# Editing a minibinder against a DUF1667 protein

The target, a DUF1667 domain-containing protein from an Oscillospiraceae bacterium, poses a mixed chemical problem. Its site combines threonine-rich strands, greasy helical side chains and scattered charges. A binder must cover the nonpolar patches while replacing the hydrogen bonds that polar groups give up on leaving water.

All structures and outcomes here are computed, with binding judged from modelled complexes rather than measured.

Target sequence: MNRELTCIICPKGCLLRVEGNESDLIATGNACPRGAQYAKQECTNPVRTLTTVLRVSNRCDTMVAVKTLRPIPKAAIPAAMAQLRNITVTAPVSIGDTVLDDLFGSPVVVTKGAE

Starting binder, 94 residues: GKTYSDNFYAPVMARGGPKAALKAAKDKASAESKAAKKALEKNKDKLDELASISDDDFEDEKVLELKSDGVFLGIAIGKDGDELQVSMDFELRQ

Structure prediction before any mutation:
């Protein structure tokens, strides 16, 4: 593997290079350790935090916002959204409440609640 | 008794600030749903207001709820590194 990519961890936008085999990757061009980790992850199994809204079963004109606590596989996001579409929450719901314990390796937590 | 419209199954992720991210999300929603297109057009001023917010302010997730006759639309925007992620869901009302 020999790939170049732009880091998306911060606005610096470091030009990264990743070389080697998947089990033995070397990342260069990063300004911080997170850039090297990002580069290797992006070349093998890209991950993203997932943010979305969920419907509230017992309220009109109300949605809550949720996010995965940790990044999940980018390729899993369509399946994750399909699972989340089947979920409604019941008010009251508070920021920090867990909606799902495990969505592709991460809990899903509330970031905007409903009374 | 309610009718729910289709969700977006994949959020829109974009670099280039909230204006670019919201435009991409609006275009995707409009292509997938006539009801969403109509609601977004009727609420252009609120979307433009959200698009004018500084990138740094999206470190805290923003949520916009749009109420329009016959449609309720929820929009969440959050920052993930240097990308913005926009998710939408909407509900058709009788």
């Amino acid at each position: 593997m020999n790939r170049e990519l732009t880091c998306i961890i911060c606005p610096k936008g470091c030009l990264l290079r990743v070389e080697g085999n998947e089990s033995d990757l070397i990342a260069t061009g990063n300004a911080c350790p997170r850039g090297a980790q990002y580069a290797k992850q992006e070349c093998t199994n890209p991950v993203r935090t997932l943010t979305t809204v969920l419907r509230v079963s017992n309220r009109c004109d109300t949605m809550v916002a949720v996010k995965t606590l940790r990044p999940i596989p980018k390729a899993a996001i369509p399946a994750a959204m399909a699972q989340l579409r089947n979920i409604t929450v019941t008010a009251p719901v508070s920021i920090g409440d867990t909606v799902l314990d495990d969505l592709f390796g991460s809990p899903v937590v509330v970031t905007k609640g409903a009374e | 008794g309610k009718t729910y419209s289709d969700n977006f199954y994949a959020p829109v992720m974009a670099r280039g600030g909230p204006k670019a991210a919201l435009k991409a999300a609006k275009d995707k929603a409009s292509a997938e749903s006539k009801a969403a297109k109509k609601a977004l057009e009727k609420n252009k001023d609120k979307l433009d207001e959200l698009a004018s917010i500084s990138d740094d302010d999206f470190e805290d997730e923003k949520v916009l709820e749009l109420k329009s006759d016959g449609v309720f639309l929820g929009i969440a925007i959050g920052k993930d590194g240097d990308e913005l992620q926009v998710s939408m869901d909407f509900e058709l009302r009788q």

Each candidate edits the baseline, the best binder so far, and is compared with it.

## Q85K

Can lysine replace glutamine on the binder's fourth strand?

Result: Predicted affinity falls steeply. Q85 hydrogen-bonds to the backbone of target T49 and T51, and the candidate has no reliable pose. An amide both donates and accepts hydrogen bonds, while lysine only donates, which may explain the loss.

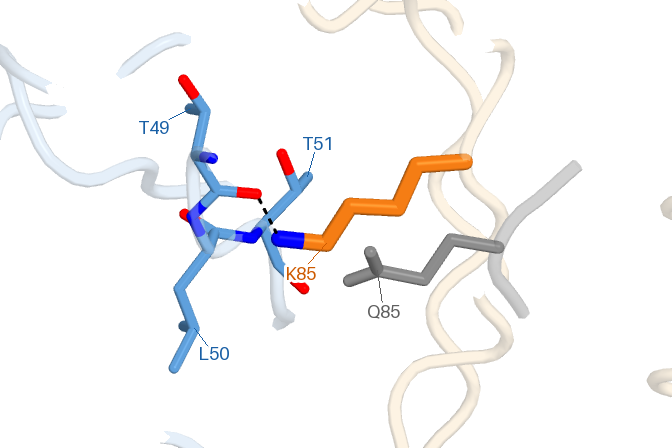
Q85K beside target T49, L50 and T51, with the old side chain gray, the new one orange and target residues blue. Dashes in these pictures mark polar contacts in a single prediction; the text follows the consensus of the predictions, so the two can differ.

## S5Y

What does an aromatic ring do in the binder's N-terminal loop?

Result: The edit is predicted to diminish binding. S5 has no consistent target contact, and the tyrosine candidate cannot be placed confidently, so the cause is unclear.

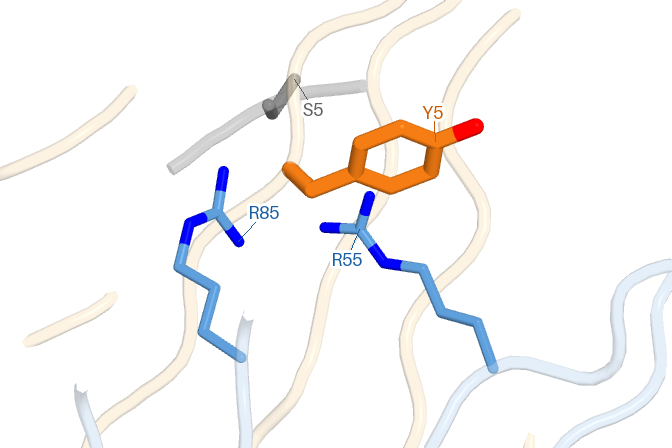
S5Y laid onto the earlier pose, near target R55 and R85.

## D6S + F8Q + A76K

How do two polar loop replacements fare alongside a third-strand lysine?

Result: The set is predicted to be severely damaging. D6 and F8 only graze target R85 and M81, respectively, while A76 rests against target T52. No dependable pose emerges. Lysine may crowd the strand, but no edit is isolated.

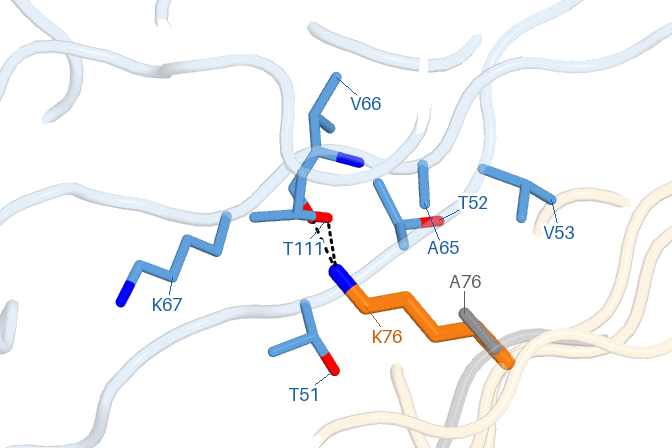
A76K among target residues including T51, T52 and V53.

## F72L

Does the third strand prefer a ring or a branched side chain?

Result: Leucine is predicted to boost binding. It covers target D61, T62 and M63 just as phenylalanine does, perhaps fitting that loop more comfortably. Binder E65 gains a hydrogen bond to target T62, although binder R93 loses its salt bridge to target D61. F72L joins the baseline.

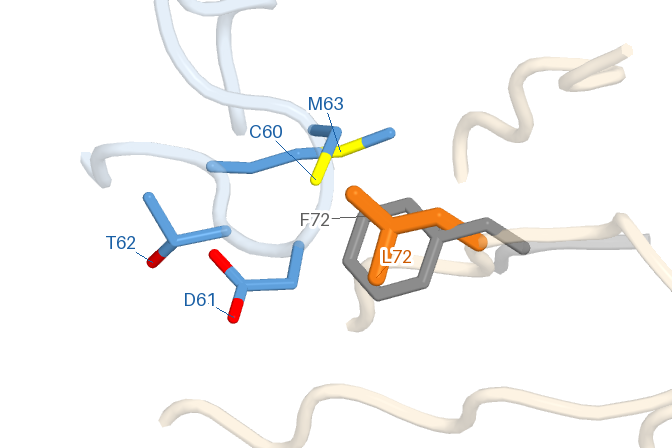
F72L against target C60, D61, T62 and M63.

## A10F

What if a loop alanine becomes phenylalanine?

Result: The candidate is inferior by the score. Neither residue holds a target contact, but the loop's contacts shift: binder N7 reaches target M81 and R85, while binder P11 leaves target I77 and M81. Uncovering that greasy patch may be the cost.

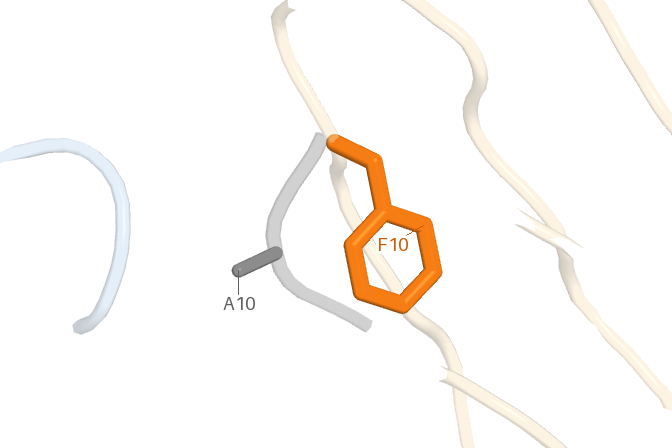
A10F, with the old binder laid onto the new pose and no target residue close enough to draw.

## G78H

How does histidine fare in place of a third-strand glycine?

Result: Predicted affinity falls sharply. H78 presses against target T51, which glycine scarcely reaches, but forms no hydrogen bond. Binder P11 again leaves target I77 and M81, so the local gain may be outweighed elsewhere.

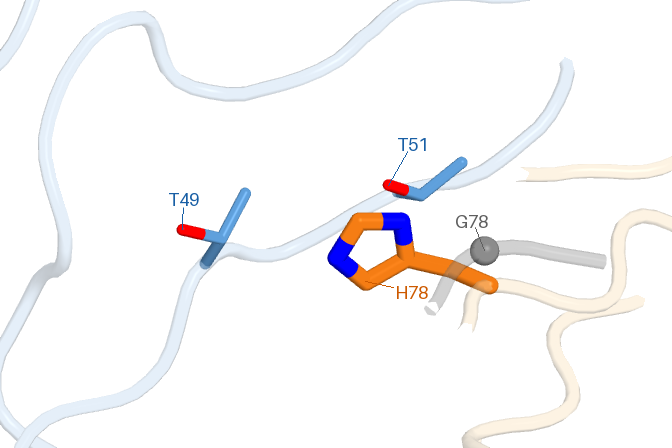
G78H beside target T49 and T51.

## E91L

Does a nonpolar side chain suit this fourth-strand position?

Result: The edit is predicted to be damaging. Leucine lies against target R55 and M63, which glutamate only brushes, but binder D82 loses its backbone hydrogen bond to target I8. Removing a negative charge near arginine may also matter.

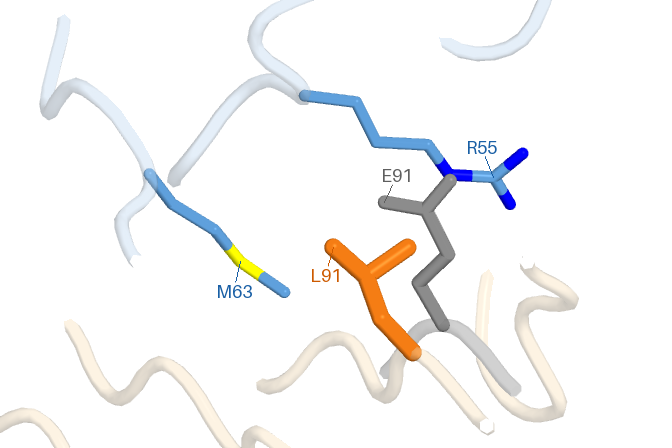
E91L beside target R55 and M63.

## A10F + D89N + E91L

What happens when those phenylalanine and leucine edits meet an acid-to-amide swap?

Result: Predicted affinity falls. Position 89 trades its salt bridge with target R55 for a backbone hydrogen bond to target V53, and binder F90 loses its backbone bond to R55. The other two edits already fare poorly alone, so D89N's share is unknown.

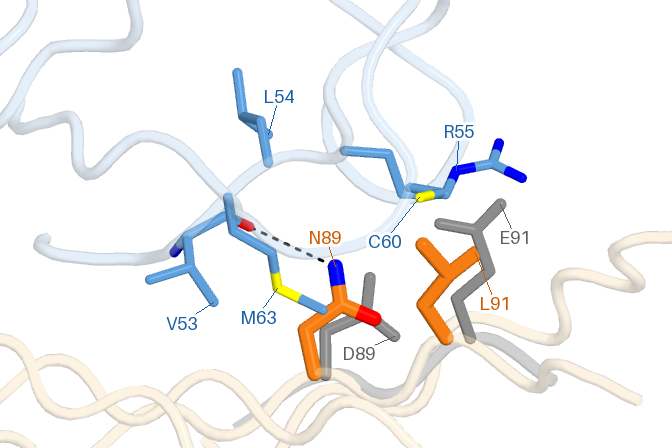
D89N + E91L near target V53, R55 and M63.

## E65Q

What follows from neutralizing a second-strand glutamate?

Result: The edit is predicted to diminish binding greatly. Glutamine still bonds to the backbone of target M63 and adds a bond to that of D61, but loses the hydrogen bond to target T62 and the salt bridge to target K112. Binder P11 also slips off its patch, so charge may be only part of the story.

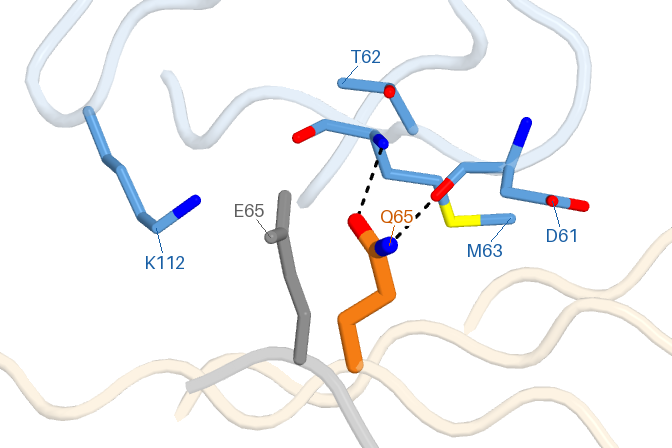
E65Q with target D61, T62, M63 and K112.

## E83D + Q85E + E91K

Can the fourth strand's charges be rearranged?

Result: The candidate is far inferior by the score, with no trustworthy pose. E83D shortens the acid paired with target R48, Q85E removes a hydrogen-bond donor facing target backbone, and E91K puts positive charge near target R55. Any of these could contribute.

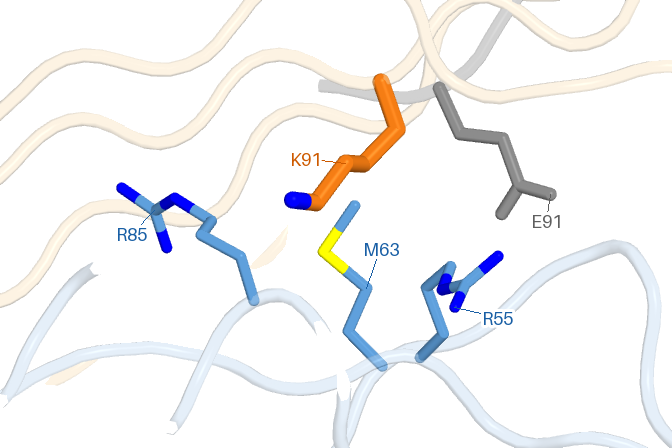
E91K near target R55, M63 and R85.

## Y4F

Does one hydroxyl in the N-terminal loop matter?

Result: Its removal is predicted to be highly damaging. Neither ring touches the target consistently in this background, so direct contacts offer no explanation. Binder P11 again loses target I77 and M81, suggesting an effect on loop shape.

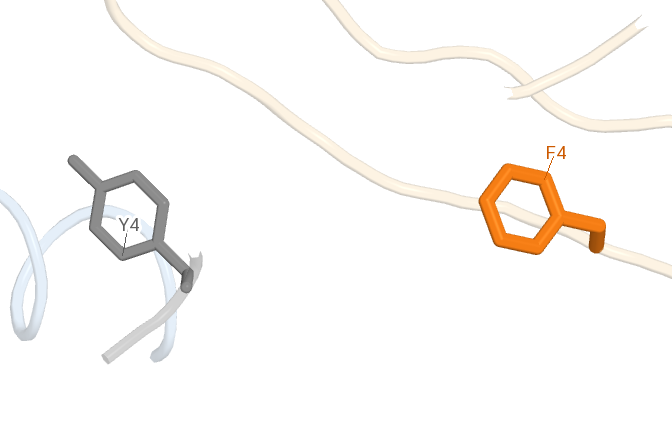
Y4F, with the old binder laid onto the new pose and no target residue near enough to show.

## Y9E

Can an acid stand in for another loop tyrosine?

Result: Predicted affinity falls. Y9 hydrogen-bonds to target R55 and leans on target R85, while glutamate only skims R85 and the nearby greasy patch. An opposite charge apparently cannot replace the ring's reach and surface.

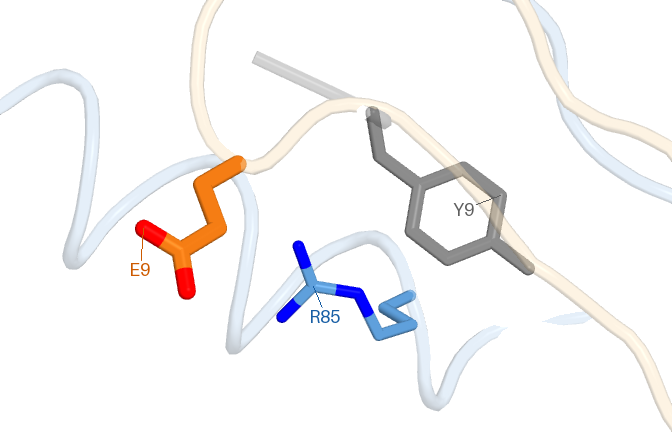
Y9E near target R85, with the old binder laid onto the new pose.

## E65I + A76T + G78H

How does histidine 78 behave alongside two β-branched residues?

Result: The combination is predicted to be advantageous. I65 gives up glutamate's polar bonds and packs against target K112. T76 keeps alanine's contact with target T52, and both T76 and H78 hydrogen-bond to target T51. Isoleucine and threonine favor strands and may help position the histidine, which fares badly alone, but no single edit can take credit. All three enter the baseline.

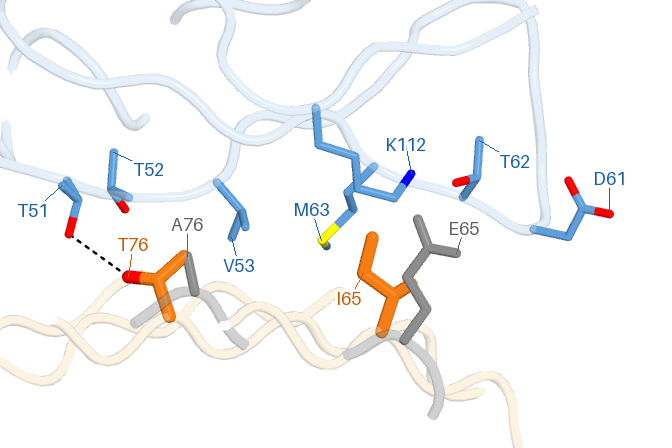
E65I + A76T with target residues including T51, T52 and K112.

## R93F

What about an aromatic residue near the binder's C-terminus?

Result: The edit is predicted to be tolerated, with little change. Arginine's contact with target C60 disappears and phenylalanine finds no lasting partner, suggesting that this contact contributes little. The baseline keeps R93.

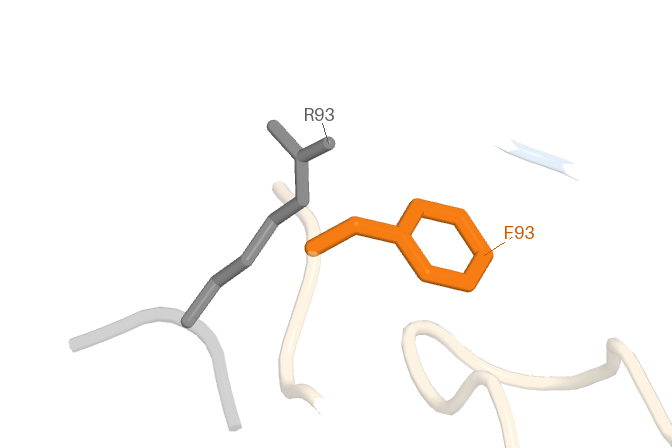
R93F, with the old binder laid onto the new pose and no target residue in drawing range.

## K67E

What does reversing a second-strand charge do?

Result: Predicted affinity holds about level. Both side chains lie against target D61 without a salt bridge, so charge seems secondary here. The baseline keeps its lysine.

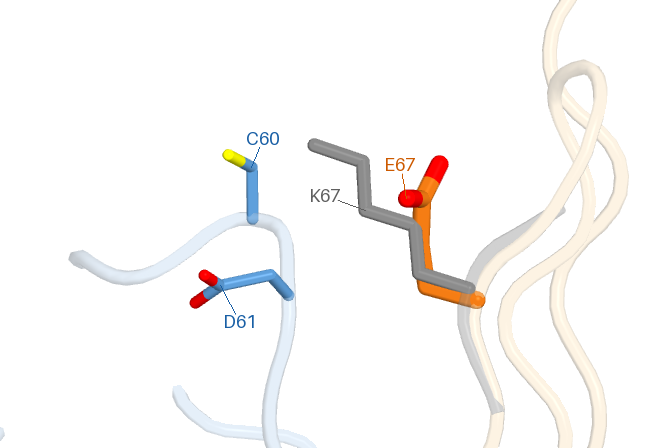
K67E beside target C60 and D61.

## E59K

And a charge reversal on the binder's third helix?

Result: The candidate is superior by the score. Neither residue contacts the target consistently, and the one gain is a hydrogen bond from binder T3 to target R55. The effect is presumably indirect. E59K is carried forward.

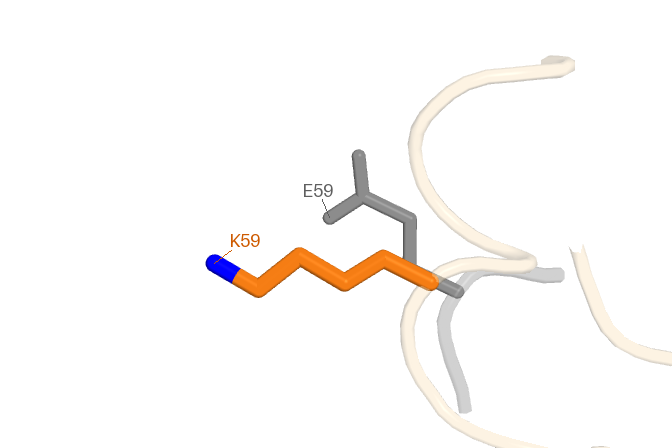
E59K, with no target residue close enough to draw.

## G1L + P11L + H78S

How do two loop leucines combine with a smaller residue at 78?

Result: Together they are predicted to diminish binding. L1 loses glycine's faint touch on target R85 and N86. L11 keeps target M81 but loses I77. S78 still hydrogen-bonds to target T51, but loses histidine's packing there and its bond to target T49's backbone. Reduced coverage is a plausible cause, though the edits cannot be separated.

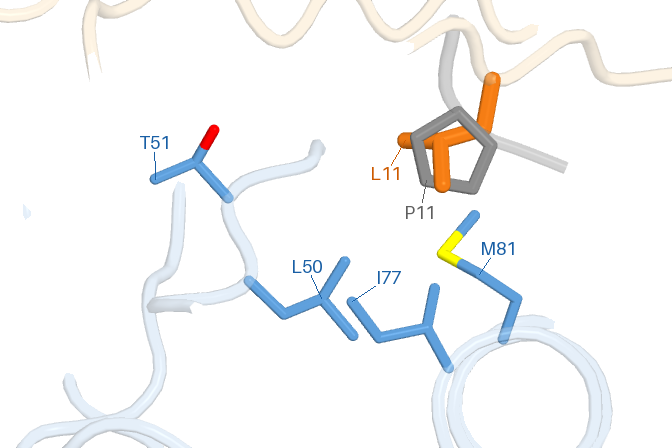
P11L near target L50, T51, I77 and M81.

## What this target wants

The best design carries E59K + E65I + F72L + A76T + G78H. It is far superior to the start by the score, with a confidently predicted interface.

Final sequence: GKTYSDNFYAPVMARGGPKAALKAAKDKASAESKAAKKALEKNKDKLDELASISDDDFKDEKVLILKSDGVLLGITIHKDGDELQVSMDFELRQ

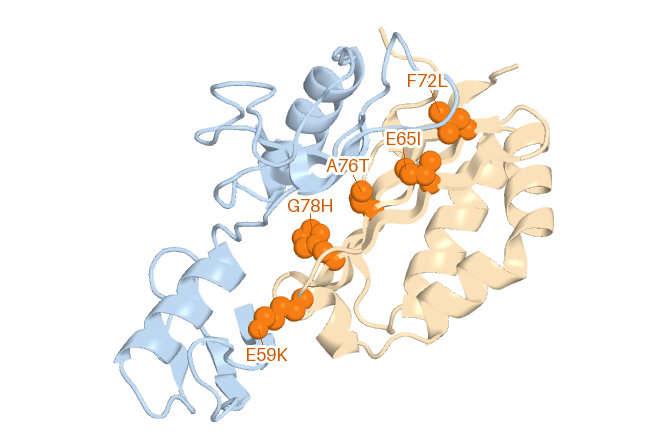
The final complex, with the target pale blue, the binder pale orange and the changed side chains as orange spheres.

The predictions favor hydrogen-bonding side chains along target T49 to T52, supplied by binder T76, H78, D80, Q85 and S87. Histidine 78 is favored only in company with I65 and T76. Acids at binder 83 and 89 pair with target positive charges: E83 with R48 and K74, and D89 with R55.

For packing, the models favor leucine at binder 72 against target D61 to M63, tyrosine at 9 against target R85, and proline at 11 over target I77 and M81. Away from direct contact, they prefer tyrosine at binder 4 and lysine at 59, while 67 and 93 accept the replacements tried.

The predictions argue against charge at binder 85, glutamine at 65, leucine at 91 and added rings at 5 or 10. A new contact is not enough by itself: several candidates gain one, yet lose predicted affinity as binder P11 leaves its hydrophobic patch.